# A nanobody against a Mucilaginibacter Rieske domain protein

The starting design was a 121-residue nanobody (VHH), modelled against a Rieske 2Fe-2S domain-containing protein from Mucilaginibacter. Both chains are numbered sequentially, without an antibody numbering scheme.

Target sequence: MKGFTQIQGNIFVEPCKDCGERPVVEQQKGLFIVRCPKHDSHYQTKPGFVDINDWNLKNKVHTSLGATDTKPSKEAS

Starting design: QVQLQESGGGVVGPGGSLRLACAFSGRTSGISNVAWFRQTPGEERDFVAAINFQLGLVSYGDFVEGRFTITRDNAKNTVNLQMNFLKPEDTADYYCAAKASPYGRPSELYWGQGTQVTVSS

Predicted structure:
Amino acid sequence: MKGFTQIQGNIFVEPCKDCGERPVVEQQKGLFIVRCPKHDSHYQTKPGFVDINDWNLKNKVHTSLGATDTKPSKEAS
Amino acid sequence: QVQLQESGGGVVGPGGSLRLACAFSGRTSGISNVAWFRQTPGEERDFVAAINFQLGLVSYGDFVEGRFTITRDNAKNTVNLQMNFLKPEDTADYYCAAKASPYGRPSELYWGQGTQVTVSS
Repeated sequence: MKGFTQIQGNIFVEPCKDCGERPVVEQQKGLFIVRCPKHDSHYQTKPGFVDINDWNLKNKVHTSLGATDTKPSKEAS
Repeated sequence: QVQLQESGGGVVGPGGSLRLACAFSGRTSGISNVAWFRQTPGEERDFVAAINFQLGLVSYGDFVEGRFTITRDNAKNTVNLQMNFLKPEDTADYYCAAKASPYGRPSELYWGQGTQVTVSS
């Protein structure tokens, strides 16, 4: 089984836009991929450094937390 | 926007140790990853070690074989590479690189100027 690293809950990551799963980090020969844990066909960052920023940009499907102004706080990130 | 300065290179005998430091300044709050690479004349740049600041994940090139350790010193804004049991094959220019992930923009990669490590008997 490949070594996936879970991303701690206090670190903000977008869920996978295709399935909603929280992404994981996979290491291949010293290179890292941020990816969906279940589906190889969903977005994966290019192998290299851990690039949570790229994952978030590619999986962002919301406008903001303020889409409903009645929620003043978030637990994560 | 990010400046990198390597230090700690030099000449040692086989089996010796050196500690390299990569100091970053400027807009350092956006740095997400730091890595070390090395290059010998006429060859491609080899990956040595990397550390991710968000997850604390580290990785090493295969040739490291447990001899090097990458660590972060947040108080000093540095990433260090402890190099033990050095071999003549480790002779190279060592470069640090930092990946910055500015809000709302693609990540950018910055390089230092390099520091020479020479291992000779």

The binder's Asn33, Ala35, Ala50, Lys99 and Leu109 surrounded target Phe49, and Asn33 hydrogen-bonded to the backbone of target Val50. In CDR2, Leu55, Leu57 and Ser59 covered target Ile7, Val25 and Phe32. CDR3 supplied a salt bridge from Lys99 to target Asp51 and hydrogen bonds to target Asp51 and Asn53.

Nothing here was made or assayed; all structures and binding effects are predictions. Each mutant was built from the incumbent, the best design so far, and compared with it.

## Around target Phe49 and Phe32

Predicted affinity after K99L/P102Y stood far above that of the starting design. In CDR3, Leu99 gave up the salt bridge but lay against target Phe49 and Asp51, plausibly a better match for the aromatic ring. Tyr102 made a backbone hydrogen bond to target Asn53, which proline had only grazed. Either could have helped, and both were carried forward.

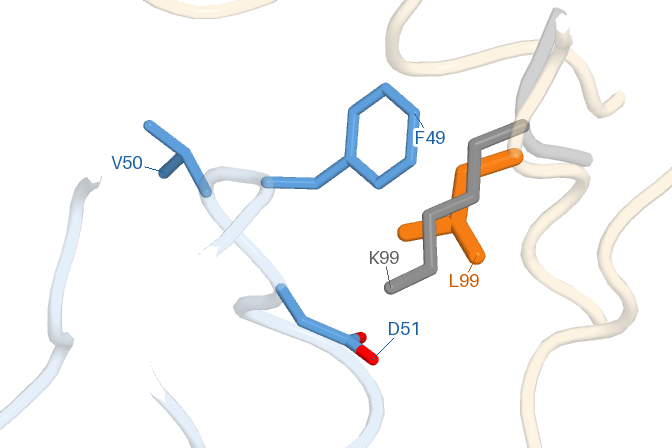
K99L beside target Phe49, Val50 and Asp51, with the old side chain gray, the new one orange and target residues blue. Here and below, any dashes link polar atoms that lie close in one sampled model; only those that persist from model to model count as bonds in the text.

With L99K/L109E in place, the target was predicted to be engaged far worse than by the incumbent. Both leucines had touched target Phe49, and the mutant could not be placed reliably. Two charges beside that ring may have been too costly.

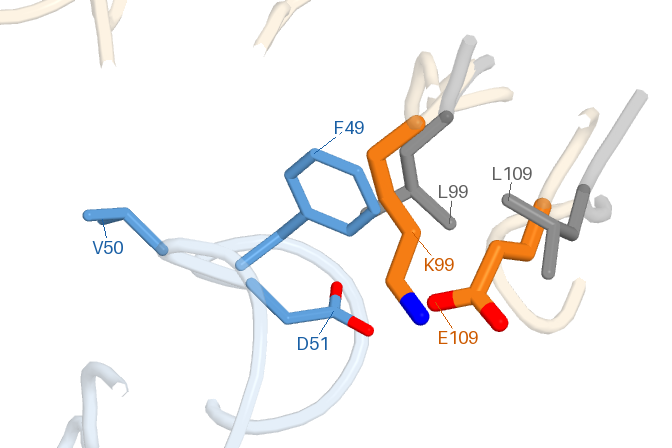
L99K/L109E with target Phe49, Val50 and Asp51.

S59V/L109E strengthened predicted binding. In CDR2, Val59 lost serine's hydrogen bond to the backbone of target Gly30 and rested against target Gln27 and Phe32, while binder Ala50 also reached that ring. Glu109 still touched target Phe49. Better nonpolar cover of target Phe32 may explain the gain, though neither substitution was isolated. Both were kept.

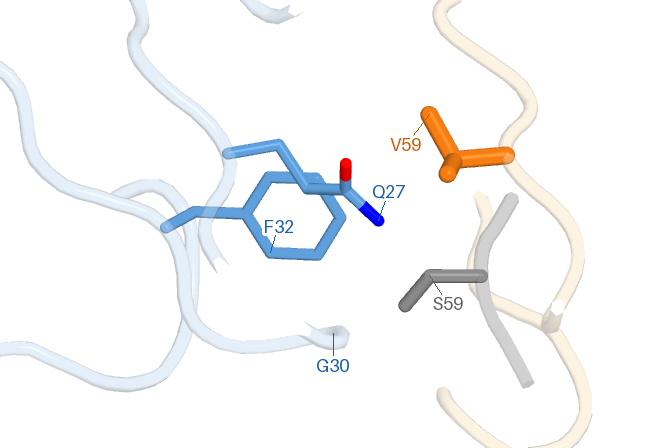
S59V with target Gln27, Gly30 and Phe32.

A97I loosened the binder's modelled hold. This CDR3 position touched target Phe49 before and after, so the branched side chain found no new partner and may have crowded the site.

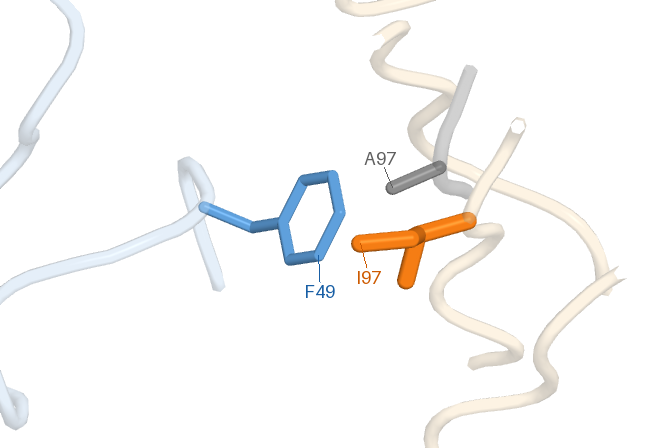
A97I beside target Phe49.

Computed affinity after V58T/V59S fell below the incumbent's. In CDR2, Thr58 brushed target Gln27 and Phe32, where valine had made no steady contact. Ser59 regained its hydrogen bond to target Gly30, but binder Ala50 left target Phe32. The bond apparently did not repay the pair's costs.

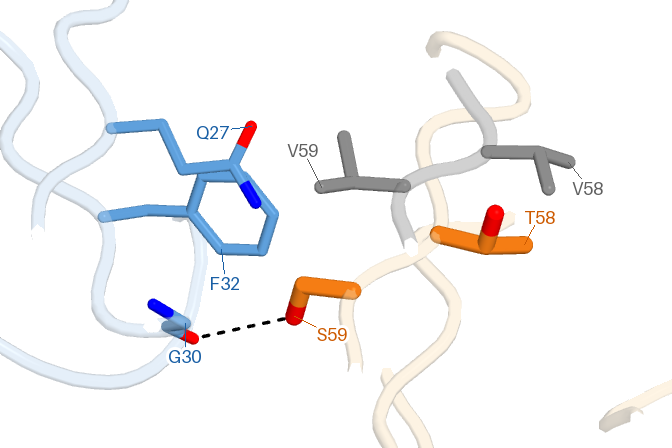
V58T/V59S with target Gln27, Gly30 and Phe32.

## CDR3 and CDR1 along the Phe49 loop

With L99K alone, modelled engagement was far worse. Lysine still touched target Phe49 and restored the salt bridge to target Asp51, but binder Arg105 and Ser107 lost their hydrogen bonds to target Asn53. This isolated the value of Leu99, and suggested that the salt bridge came at the expense of the neighboring loop's fit.

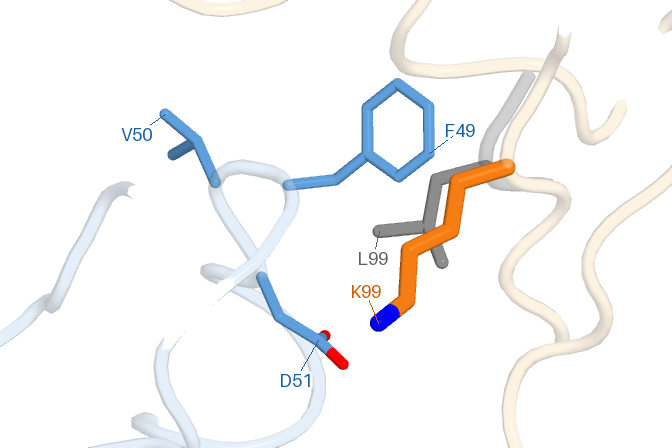
L99K with target Phe49, Val50 and Asp51.

V34N weakened predicted binding. Both residues at this CDR1 position only skimmed target Phe49, yet binder Val59 lost contact with target Gln27. Position 34 usually faces a nanobody's core, so a polar group there may have unsettled the loops.

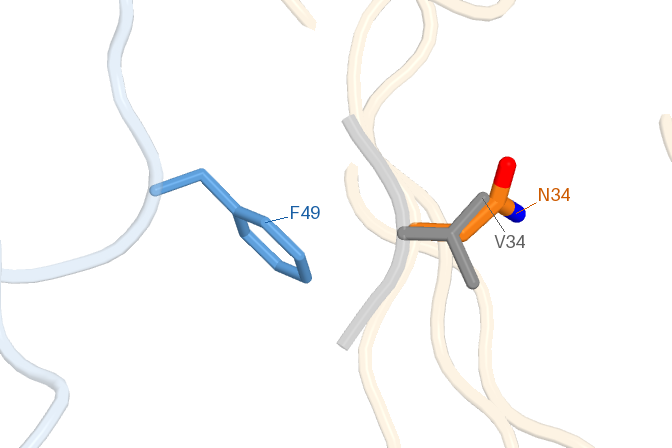
V34N near target Phe49.

V34M/V59S gave a looser computed hold. Met34 remained marginal to target Phe49, while Ser59 hydrogen-bonded to target Gln27 and Gly30. Binder Phe47 and Leu57 gained contacts with target Leu31 and Val25, respectively, but binder Ala50 again left target Phe32. That recurring loss argued for Val59, although the reversion was never made alone.

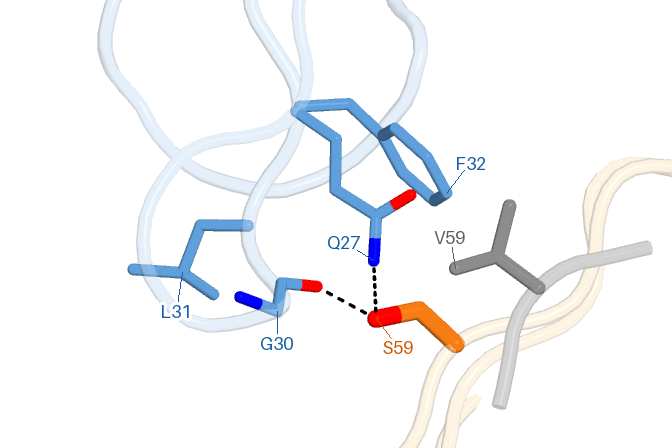
V59S with target Gln27, Gly30, Leu31 and Phe32.

Predicted affinity after S107K stood far below the incumbent's. In CDR3, Ser107 had hydrogen-bonded to target Asp51 and Asn53; with lysine, no dependable arrangement emerged. Despite the nearby acid, the site seemed to need a short polar group.

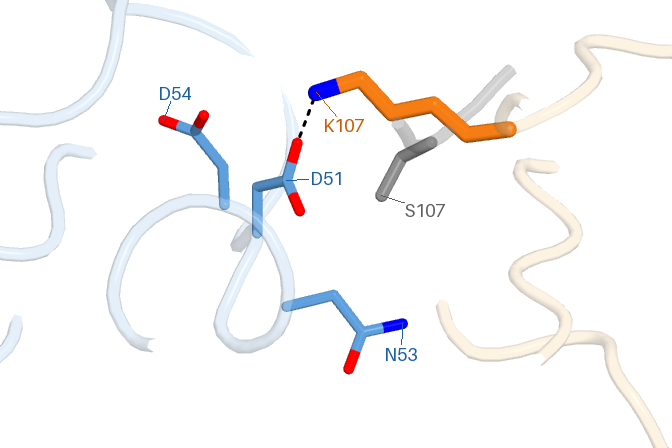
S107K with target Asp51, Asn53 and Asp54.

## CDR2 and the edges of the interface

With N52F in place, the target was engaged far worse in the model. The new CDR2 ring kept asparagine's contact with target Val50 and reached target Phe32, but binder Ala50 lost target Phe32 and binder Val59 lost target Gln27. The added bulk probably displaced its neighbors.

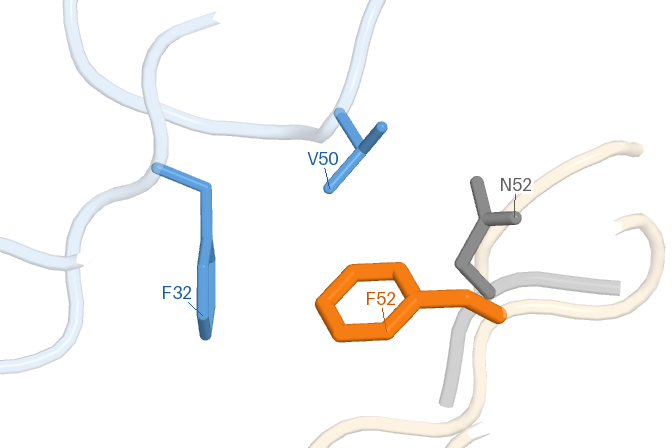
N52F with target Phe32 and Val50.

S32T strengthened predicted binding and was carried forward. Neither side chain at this CDR1 position touched the target steadily. Binder Val59 even lost target Gln27, and binder Tyr102 lost its hydrogen bond to target Asn53, so the contacts did not explain the gain.

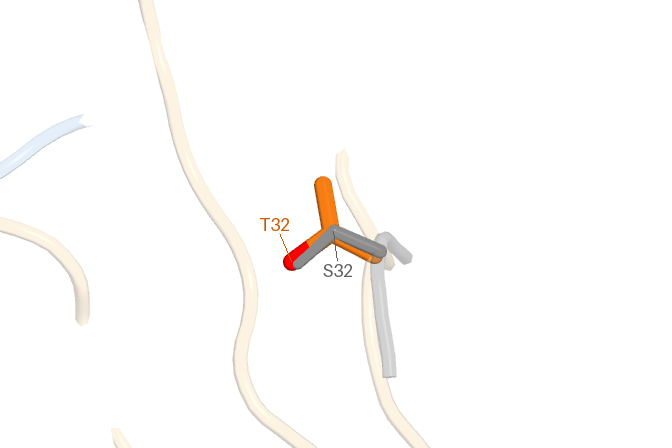
S32T, with no target residue close enough to be drawn.

Q54R slackened the predicted hold. In CDR2, glutamine had lain against target Ile52, whereas arginine reached to target Ile11 and Ser77. Binder Val59 recovered target Gln27, but binder Asn52 lost target Val50. The more distant contacts seemed a poor exchange for those near the center.

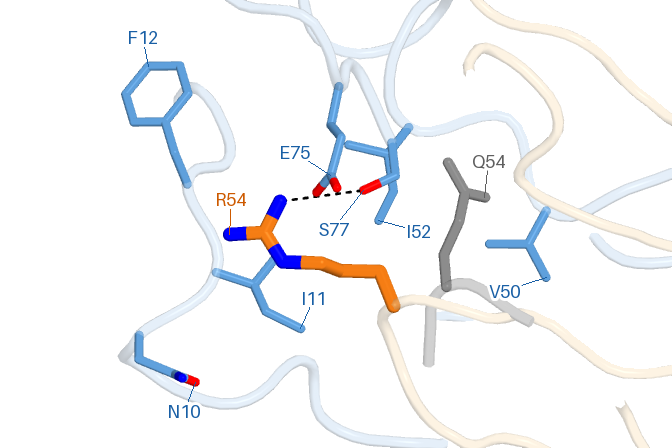
Q54R with target residues including Ile11, Val50, Ile52 and Ser77.

Computed affinity after R105M was about level with the incumbent's, and Arg105 stayed. This CDR3 position hydrogen-bonded to target Asn53 through its backbone in both designs, which probably explains why losing the charge mattered little.

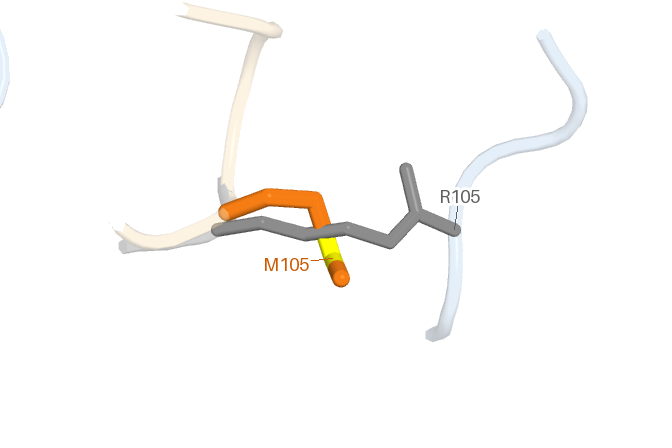
R105M, with no target residue close enough to be drawn.

With L55A/Y102R, predicted engagement was far worse. Leu55 had covered target Ile7 and Ile52, whereas alanine made only glancing contact with target Gln8, Ile11 and Ile52. Position 102 stayed marginal to target Asn53. Binder Asn52 gained a hydrogen bond to the backbone of target Val50, while binder Asn33 stopped resting against that residue. Lost hydrophobic cover was the likelier cause, but Arg102 could not be excluded.

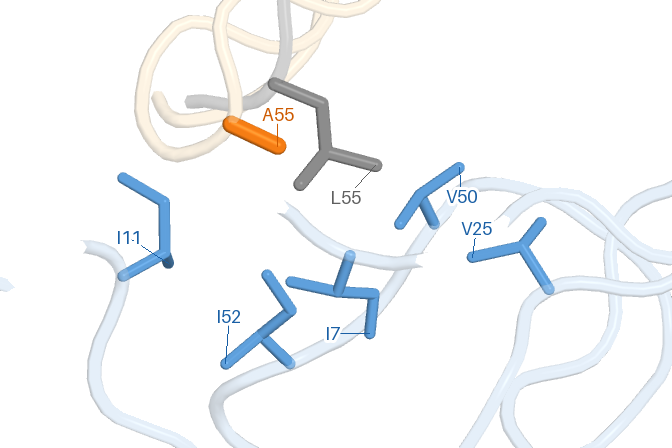
L55A with target Ile7, Ile11, Val25, Val50 and Ile52.

## CDR1 against target Val50

N33T/A97V greatly weakened predicted binding, leaving no well-defined complex. Asn33 had touched target Phe49 and Val50 and hydrogen-bonded to the latter's backbone, while Ala97 had met target Phe49. Threonine may have been too short for that bond, and valine too bulky, as isoleucine had seemed to be; their effects were not separated.

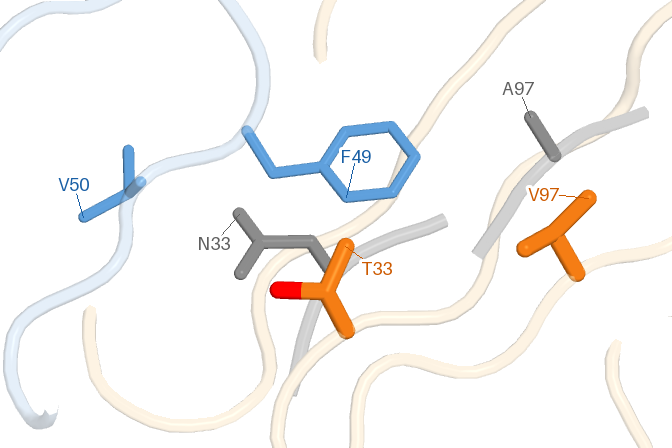
N33T/A97V with target Phe49 and Val50.

N33R made the modelled hold far looser, again without a reliable placement. This single substitution pointed to Asn33 itself, whose compact amide could apparently sit beside target Phe49 and bond to the target backbone in a way that arginine could not.

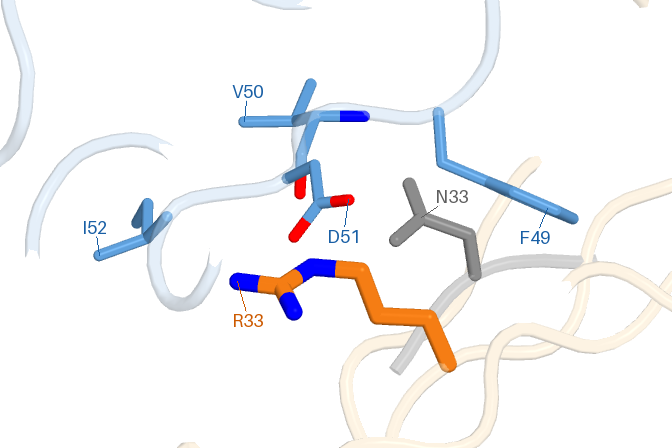
N33R with target Phe49, Val50, Asp51 and Ile52.

## What the target favors

The best design carried S32T/S59V/K99L/P102Y/L109E. Its predicted binding was far better than the starting design's, with moderate confidence in the modelled interface.

Final design: QVQLQESGGGVVGPGGSLRLACAFSGRTSGITNVAWFRQTPGEERDFVAAINFQLGLVVYGDFVEGRFTITRDNAKNTVNLQMNFLKPEDTADYYCAALASYYGRPSEEYWGQGTQVTVSS

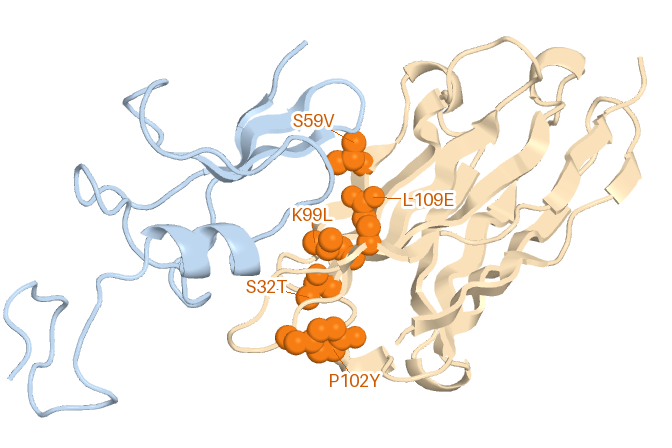
The whole final complex, with the target pale blue, the binder pale orange and side chains that differ from the start as orange spheres.

The predictions favored a close fit around target Phe49, with leucine at binder position 99, a small alanine at 97, and asparagine at 33 bonding to the backbone of target Val50. Target Asp51 and Asn53 were best met by the short hydroxyl side chain of binder Ser107. Binder position 105 bonded through its backbone and accepted arginine or methionine.

In CDR2, the evidence leaned toward Val59 against target Phe32 and Leu55 over target Ile7 and Ile52, though both came from paired substitutions. Binder Asn52 and Gln54 were preferred to the larger replacements tried. In CDR1, Val34 and Thr32 were favored despite little or no target contact. Tyr102 and Glu109 were retained without their own contributions being established.

The models argued against lysine at binder positions 99 or 107, even with target Asp51 nearby, and against extra bulk at 33, 52 or 97. An added salt bridge or hydrogen bond was no guarantee of better predicted binding when neighboring contacts were lost.